The starting design is a nanobody that sits against a PTS EIIB type-2 domain-containing protein, with its framework on a target helix and CDR3 running alongside a target strand.

Target sequence: MKIMAVCGSGLGSSFMMEMNIKKVLKAMDMTADVEHADLGSVTPDVADVFVMAKDIAYSANLPPEKVIIINNIIDLKEVEQKIRDYFNK

Starting nanobody: QVQLVESGGGLVQAGDSLRLSCAASGLTITPSNMGWFRQAPGREREFVASISSSGSTEYGTDSVKGRFAISRDNAKNTMYLQMNSLKPEDTAVYYCAAELRVREGVSRSYWGQGTQVTVSS

This is the structural model for those sequences.
């Protein structure tokens, strides 16, 4: 399984978002490849699931069922809740 | 196997300088974007500085700007953080991070284990 963090700007946000996703997956005892990409590089076929901030999602042309929208990407509690909800449905 | 190793931390007095190094193995830093982060006890990790593969730099807070300077030496496969005029609030574990381009526009991040910097008043 491949999970893609989609980032808009700033190297700090990209590193932090990928780290937070990996922390949540480890807490869930779940194995996945986690990568990050800028918005201009993503198409629906490059990953199974896409994680992104709400403001970036407006510009993404991705199937909604593949997208997890995070309001605050540095809030580890929110990231965990949204990822758990996605995979437990 | 990608490995990032920080060094240069230690105990210093307020006003002192330190230079941190981040040596990479298993990845060539030349095409990579890299950064420094820090985490004080009981706080979340925060962005300190980043440097792109082309040498463009960003700094996380106004208190870091003008005191800290990020640089890279691609021949030595090493990134640096020069920290001047250190303050007690700079006390933290400092982490380096690097991204490896895995395909066009897509990267994977790697992190070091951290080096402690302690600034006494």
């Amino acid at each position: 399984m491949k999970i893609m963090a989609v980032c808009g700007s700033g190297l700090g946000s990209s590193f932090m978002m990928e780290m937070n996703i990996k922390k949540v997956l480890k807490a869930m005892d779940m194995t996945a490849d986690v990568e990050h990409a800028d918005l201009g590089s993503v198409t629906p076929d490059v990953a199974d699931v896409f994680v992104m901030a709400k403001d970036i999602a407006y510009s993404a042309n991705l199937p909604p069922e593949k997208v997890i929208i995070i309001n605050n990407i540095i809030d580890l509690k929110e990231v965990e809740q949204k990822i758990r909800d996605y995979f437990n449905k | 196997q990608v490995q990032l190793v920080e060094s240069g931390g230690g105990l210093v007095q307020a006003g002192d300088s330190l230079r941190l190094s981040c040596a990479a193995s298993g990845l060539t830093i030349t095409p990579s974007n890299m950064g420094w982060f820090r985490q004080a006890p009981g706080r979340e990790r925060e962005f300190v500085a980043s440097i792109s593969s082309s040498g463009s730099t960003e700094y996380g807070t106004d208190s870091v700007k003008g005191r800290f300077a990020i640089s890279r030496d691609n021949a030595k496969n090493t990134m640096y953080l020069q920290m001047n005029s250190l303050k007690p609030e700079d006390t933290a574990v400092y982490y380096c991070a690097a991204e490896l381009r895995v395909r066009e526009g897509v990267s994977r991040s790697y992190w070091g284990q951290g080096t402690q910097v302690t600034v006494s008043s």

Numbering is sequential along each chain, not by an antibody scheme. The binder's framework residues F37, R45, F47 and W111 cover the target's helical G12, F15, M16 and M19. CDR1 and CDR2 meet target L11, while CDR3 reaches both the helix and the target's strand residues M4, E35, H36 and A37. All structures and effects on binding here are computed, not measured, and each verdict reflects how a predicted interface scores.

## Trial 1

Problem: Binder V106, in CDR3, rests against target M4, E35 and A37. What does V106Y do?

Solution: The mutation is predicted to be harmful and is dropped. Tyrosine keeps M4 and A37, reaches target S41 and V46, and hydrogen-bonds to the S41 backbone. Both it and binder R108 lose their packing against E35, though R108 gains a salt bridge to target D33. The ring may shift the loop along the strand.

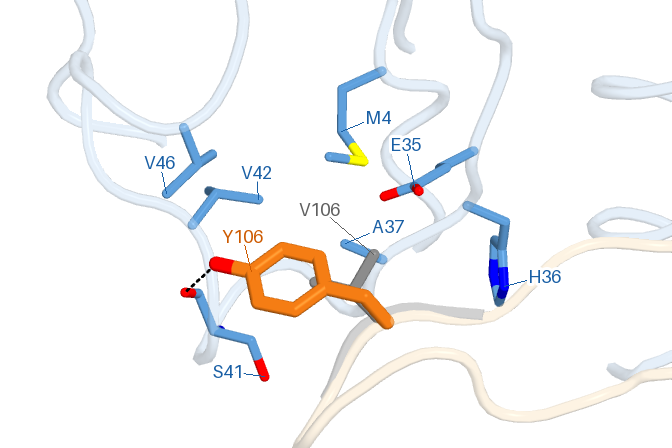
V106Y, with the old side chain gray, the new one orange, and target residues including M4, E35 and S41 blue. These views use one predicted model apiece and draw its polar contacts as dashes; the discussion ignores those that don't recur across predictions.

## Trial 2

Problem: Binder E58, in CDR2, hydrogen-bonds to the backbone of target L11. Binder R103, in CDR3, lies near target K2, forms a salt bridge with E35 and bonds to the V46 backbone. How do E58L and R103D fare together?

Solution: The pair is far inferior by the score and is discarded. The binder can no longer be placed reliably. Leucine cannot make the side-chain hydrogen bond, and aspartate may repel E35, but neither can be singled out.

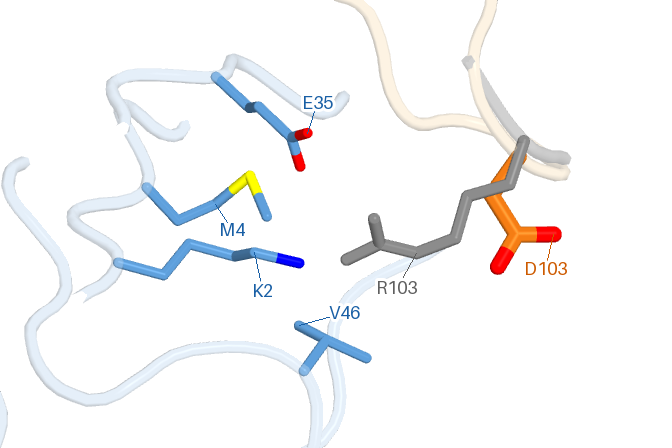
R103D with target K2, M4, E35 and V46.

## Trial 3

Problem: Binder V106 touches target M4, E35 and A37, and its neighbour S107 lies against target H36, bonded backbone to backbone. What follows from V106I with S107M?

Solution: Superior by the score, this becomes the working design. I106 touches M4 and E35 but not A37, and M107 preserves both H36 contacts. Larger nonpolar side chains may cover the strand better, although either mutation could be responsible.

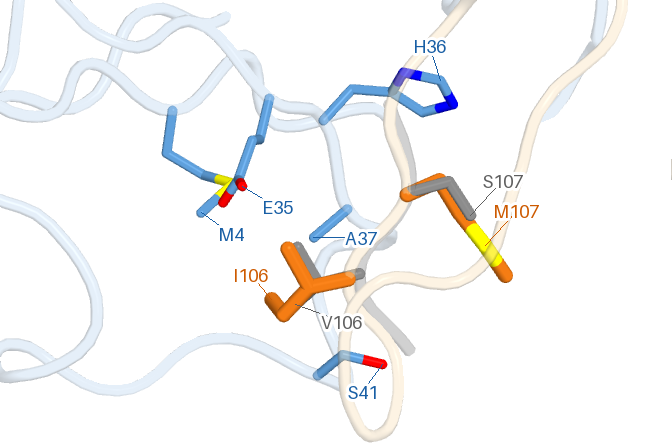
V106I and S107M with target M4, E35, H36, A37 and S41.

## Trial 4

Problem: Binder E99, in CDR3, touches target F15 and H36 and hydrogen-bonds to the histidine. What is the effect of E99A?

Solution: It is predicted to be helpful and joins the working design. Alanine retains only the F15 contact. Burying a charge beside that ring plausibly costs more than the hydrogen bond repays, and a smaller residue may also relieve crowding.

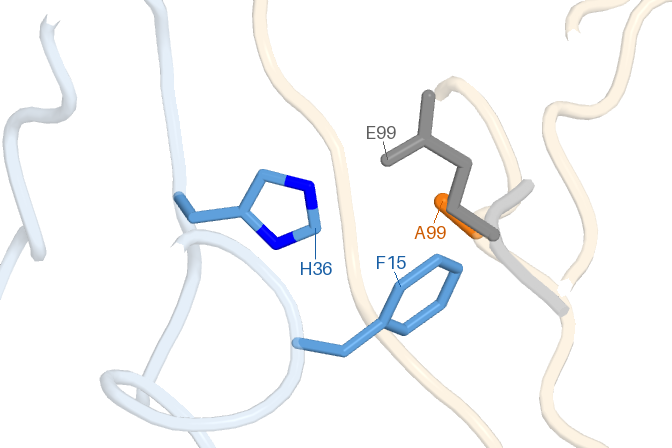
E99A with target F15 and H36.

## Trial 5

Problem: Binder R103 pairs with target E35 and bonds to the V46 backbone, while touching the like-charged K2. How does R103I compare?

Solution: The prediction is strongly harmful, so arginine stays. Isoleucine finds no lasting contact with the target. In this design, arginine's polar interactions seem to outweigh any repulsion from K2.

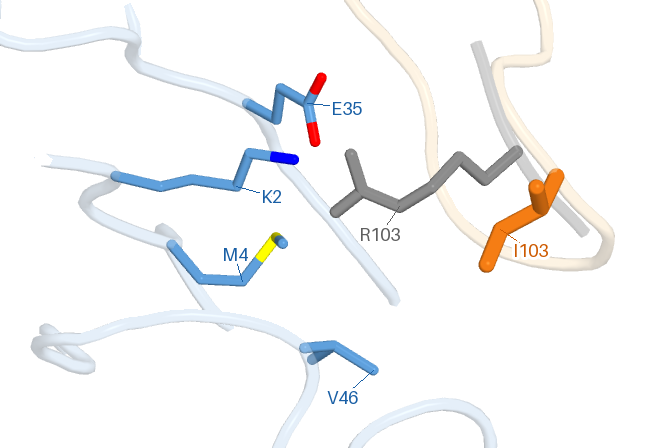
R103I with target K2, M4, E35 and V46.

## Trial 6

Problem: Binder E58 bonds to the backbone of target L11, and binder A98, in CDR3, only grazes target F15. What about E58F with A98Y?

Solution: The result is inferior by the score, and neither is kept. F58 trades the hydrogen bond for packing against L11, while Y98 still only grazes F15. Binder N33 and S50 lose L11, with N33 moving to F15, so one or both rings may disturb the fit around the helix.

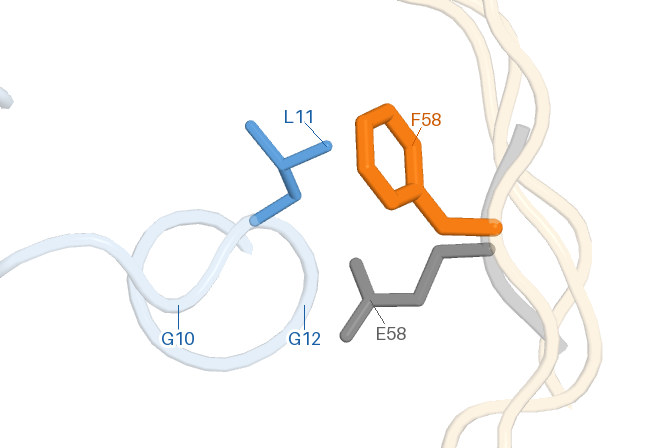
E58F with target G10, L11 and G12.

## Trial 7

Problem: Binder I106 lies against target M4 and E35. What does I106H bring?

Solution: Histidine is predicted to be harmful, and isoleucine remains. Like the earlier tyrosine, it leaves E35, touches target M4, A37, S41 and V46, and bonds to the S41 backbone. Binder R103 also loses its bond to V46. This site appears to suit a branched aliphatic side chain better than a ring.

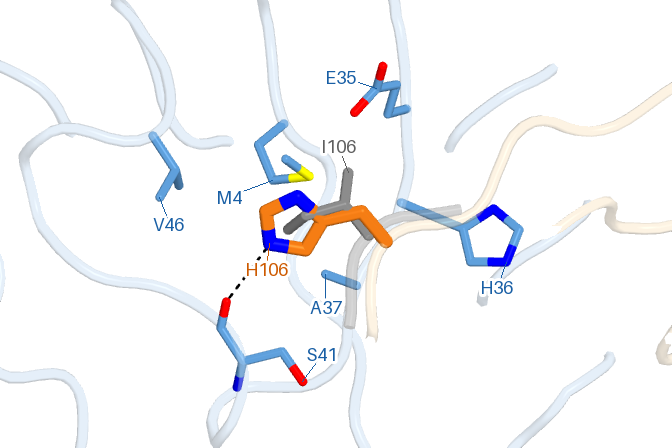
I106H with target residues including M4, E35, S41 and V46.

## Trial 8

Problem: Binder M107 rests on target H36 and shares a backbone hydrogen bond with it. How does M107Y fare?

Solution: Tyrosine is superior by the score and enters the working design. Both H36 contacts persist, and binder G105 gains a backbone bond with target D38. Binder R103 gives up its links to target E35 and V46, so these are evidently dispensable here. Longer pairing along the strand may compensate.

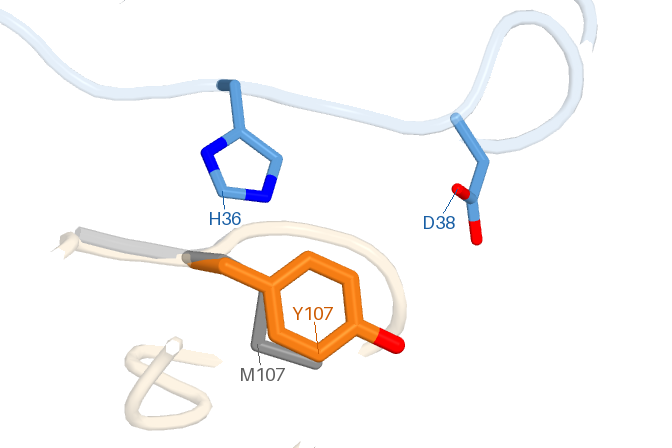
M107Y with target H36 and D38.

## Trial 9

Problem: Binder S53, in CDR2, and R101, in CDR3, have no consistent contact with the target. What happens with S53Y and R101E?

Solution: Together they are predicted to be harmful and are set aside. Neither new residue engages the target, so the contacts offer no explanation.

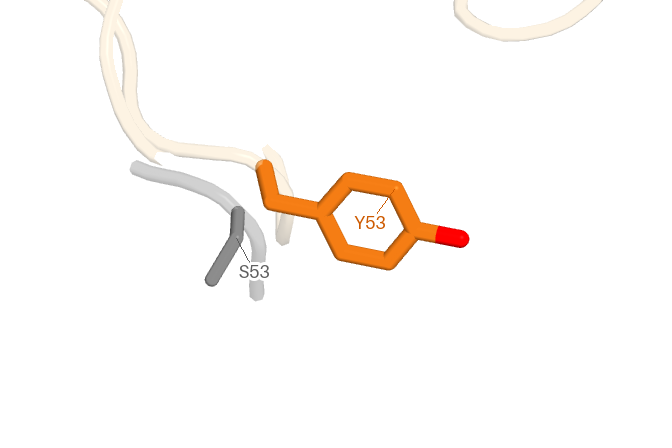
S53Y, with no target residue near enough to draw.

## Trial 10

Problem: In the binder's CDR3, R101 stays clear of the target and E104 just brushes target S41. What comes of R101E with E104P?

Solution: The score is about level, and the working design stands. E101 remains out of contact and P104 still brushes S41. Binder R103 regains its salt bridge to target E35 while binder G105 loses its bond to target D38, changes that may cancel.

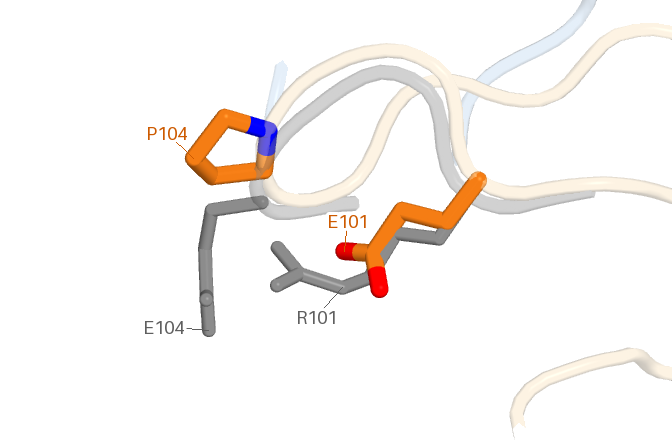
E104P and R101E, with no target residue near enough to draw.

## Trial 11

Problem: Binder N33, in CDR1, touches target L11. What does N33K do?

Solution: By the score it is inferior, so asparagine stays. Lysine keeps L11 and adds packing against target F15, a hydrogen bond to H36 and a salt bridge to D38. These gains do not explain the result; partly burying a charge beside nonpolar residues may cost more than they return.

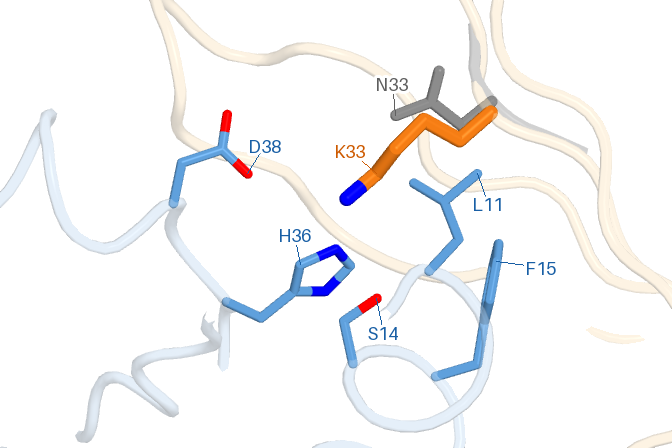
N33K with target L11, S14, F15, H36 and D38.

## Trial 12

Problem: Binder Y107 lies along target H36, while binder S109 touches target F15 and hydrogen-bonds to E18 and H36. How do Y107A and S109T fare?

Solution: The combination is predicted to be harmful and is not kept. Both positions hold their contacts, and new bonds join the T109 backbone to target K22 and binder E58 to target G12. However, binder W111 loses F15. Either the missing tyrosine ring or threonine's extra methyl group could be the cause.

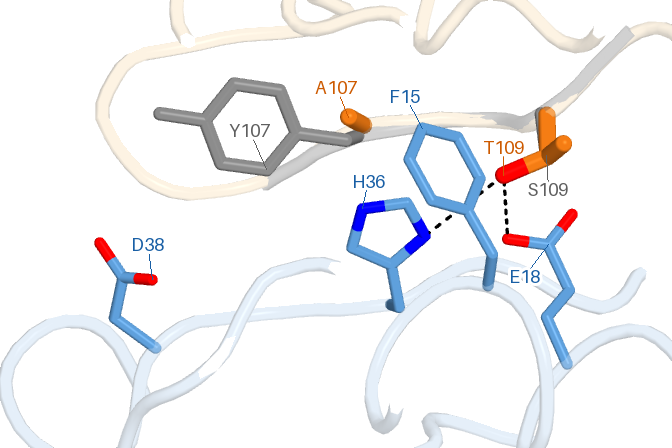
S109T and Y107A with target F15, E18, H36 and D38.

## Trial 13

Problem: Binder R108, in CDR3, lies against target E35 and forms a salt bridge with it. What is the effect of R108I?

Solution: The variant scores as inferior, leaving arginine in place. Isoleucine only skims target E18 and V34, and binder S109 loses its bond to target H36, although binder E104 gains one to target S41. The lost charge pairing is the likeliest reason.

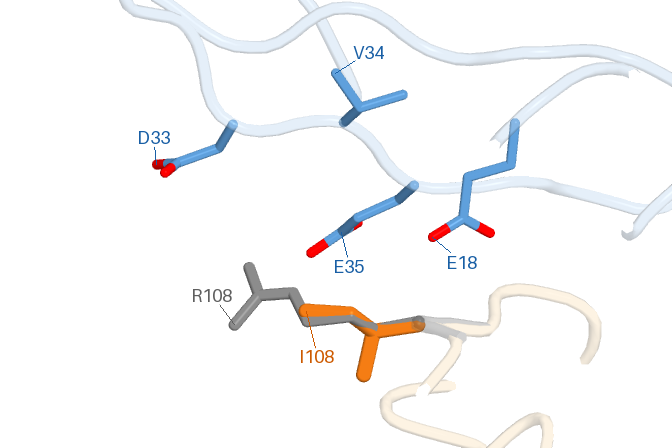
R108I with target E18, D33, V34 and E35.

## Trial 14

Problem: Binder E104 makes glancing contact with target S41. What does E104P do alone?

Solution: It is predicted to be harmless, with no clear gain, and is not adopted. Proline makes the same faint contact, suggesting that this side chain matters little. Since the pair with R101E is also neutral, S53Y becomes the likelier culprit in trial 9.

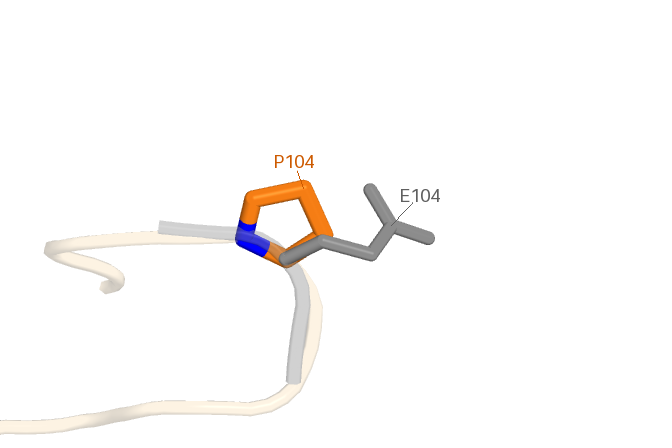
E104P, with no target residue near enough to draw.

## Trial 15

Problem: Binder T30, in CDR1, has no stable contact with the target. How does T30S compare?

Solution: The score is essentially unchanged, and threonine stays. Serine also lies off the interface, where losing a methyl group probably matters little.

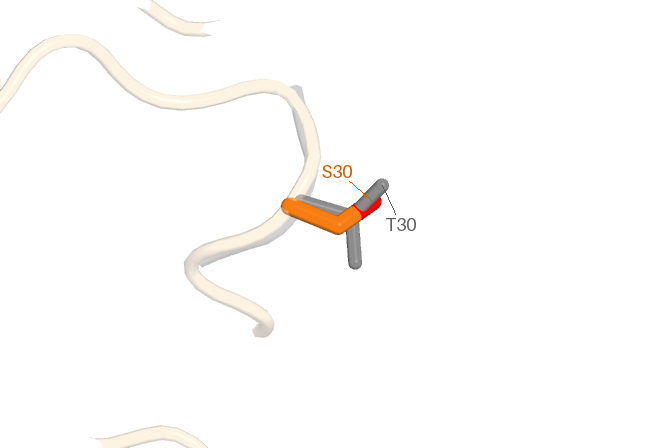
T30S, with no target residue near enough to draw.

## Trial 16

Problem: Binder A99 sits against target F15. What follows from A99I?

Solution: Isoleucine is far inferior by the score and is rejected. It touches both F15 and target H36, and binder S109 loses its hydrogen bond to H36. With glutamate and isoleucine both trailing alanine, limited space is a likelier explanation than charge alone.

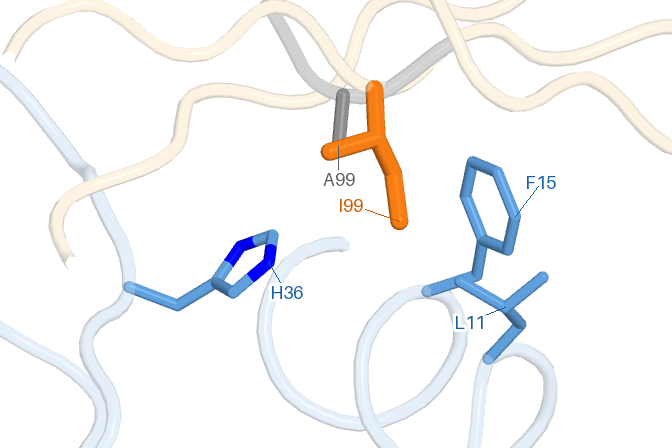
A99I with target L11, F15 and H36.

## What the target wants

The best design carries E99A, V106I and S107Y, the last reached by way of methionine. It is far superior to the start by the score, and its interface is predicted with moderate confidence.

Final nanobody: QVQLVESGGGLVQAGDSLRLSCAASGLTITPSNMGWFRQAPGREREFVASISSSGSTEYGTDSVKGRFAISRDNAKNTMYLQMNSLKPEDTAVYYCAAALRVREGIYRSYWGQGTQVTVSS

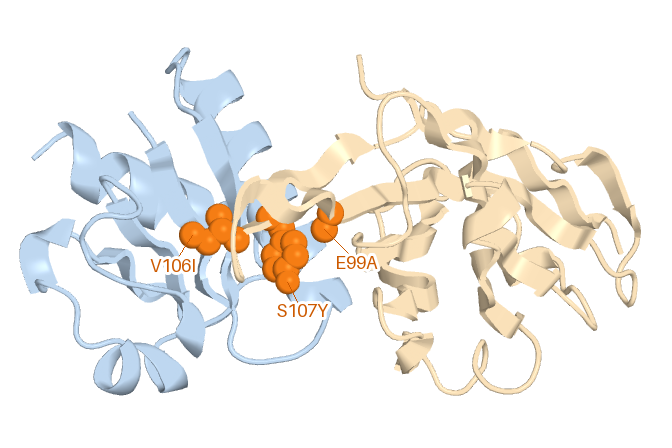
The final complex, with the target pale blue, the binder pale orange and the side chains that differ from the start as orange spheres.

The predictions favor a binder that covers the target's nonpolar helix and pairs with its strand. Binder F37, R45 and W111 cover target F15, M16 and M19, though no trial varies them. In CDR3, the preferred residues are a small alanine at 99 beside target F15, a branched aliphatic at 106 against M4 and E35, tyrosine at 107 on H36, and arginine at 108 opposite E35.

The predictions disfavor bulk at binder position 99, rings at 106, lysine at 33, and isoleucine in place of either R108 or R103, although R103 is tested only before Y107 loosens its contacts. Keeping binder E58 is prudent, but that evidence comes only from paired mutations. On this target, added contacts often accompany weaker predicted binding, so fit appears to matter more than reach.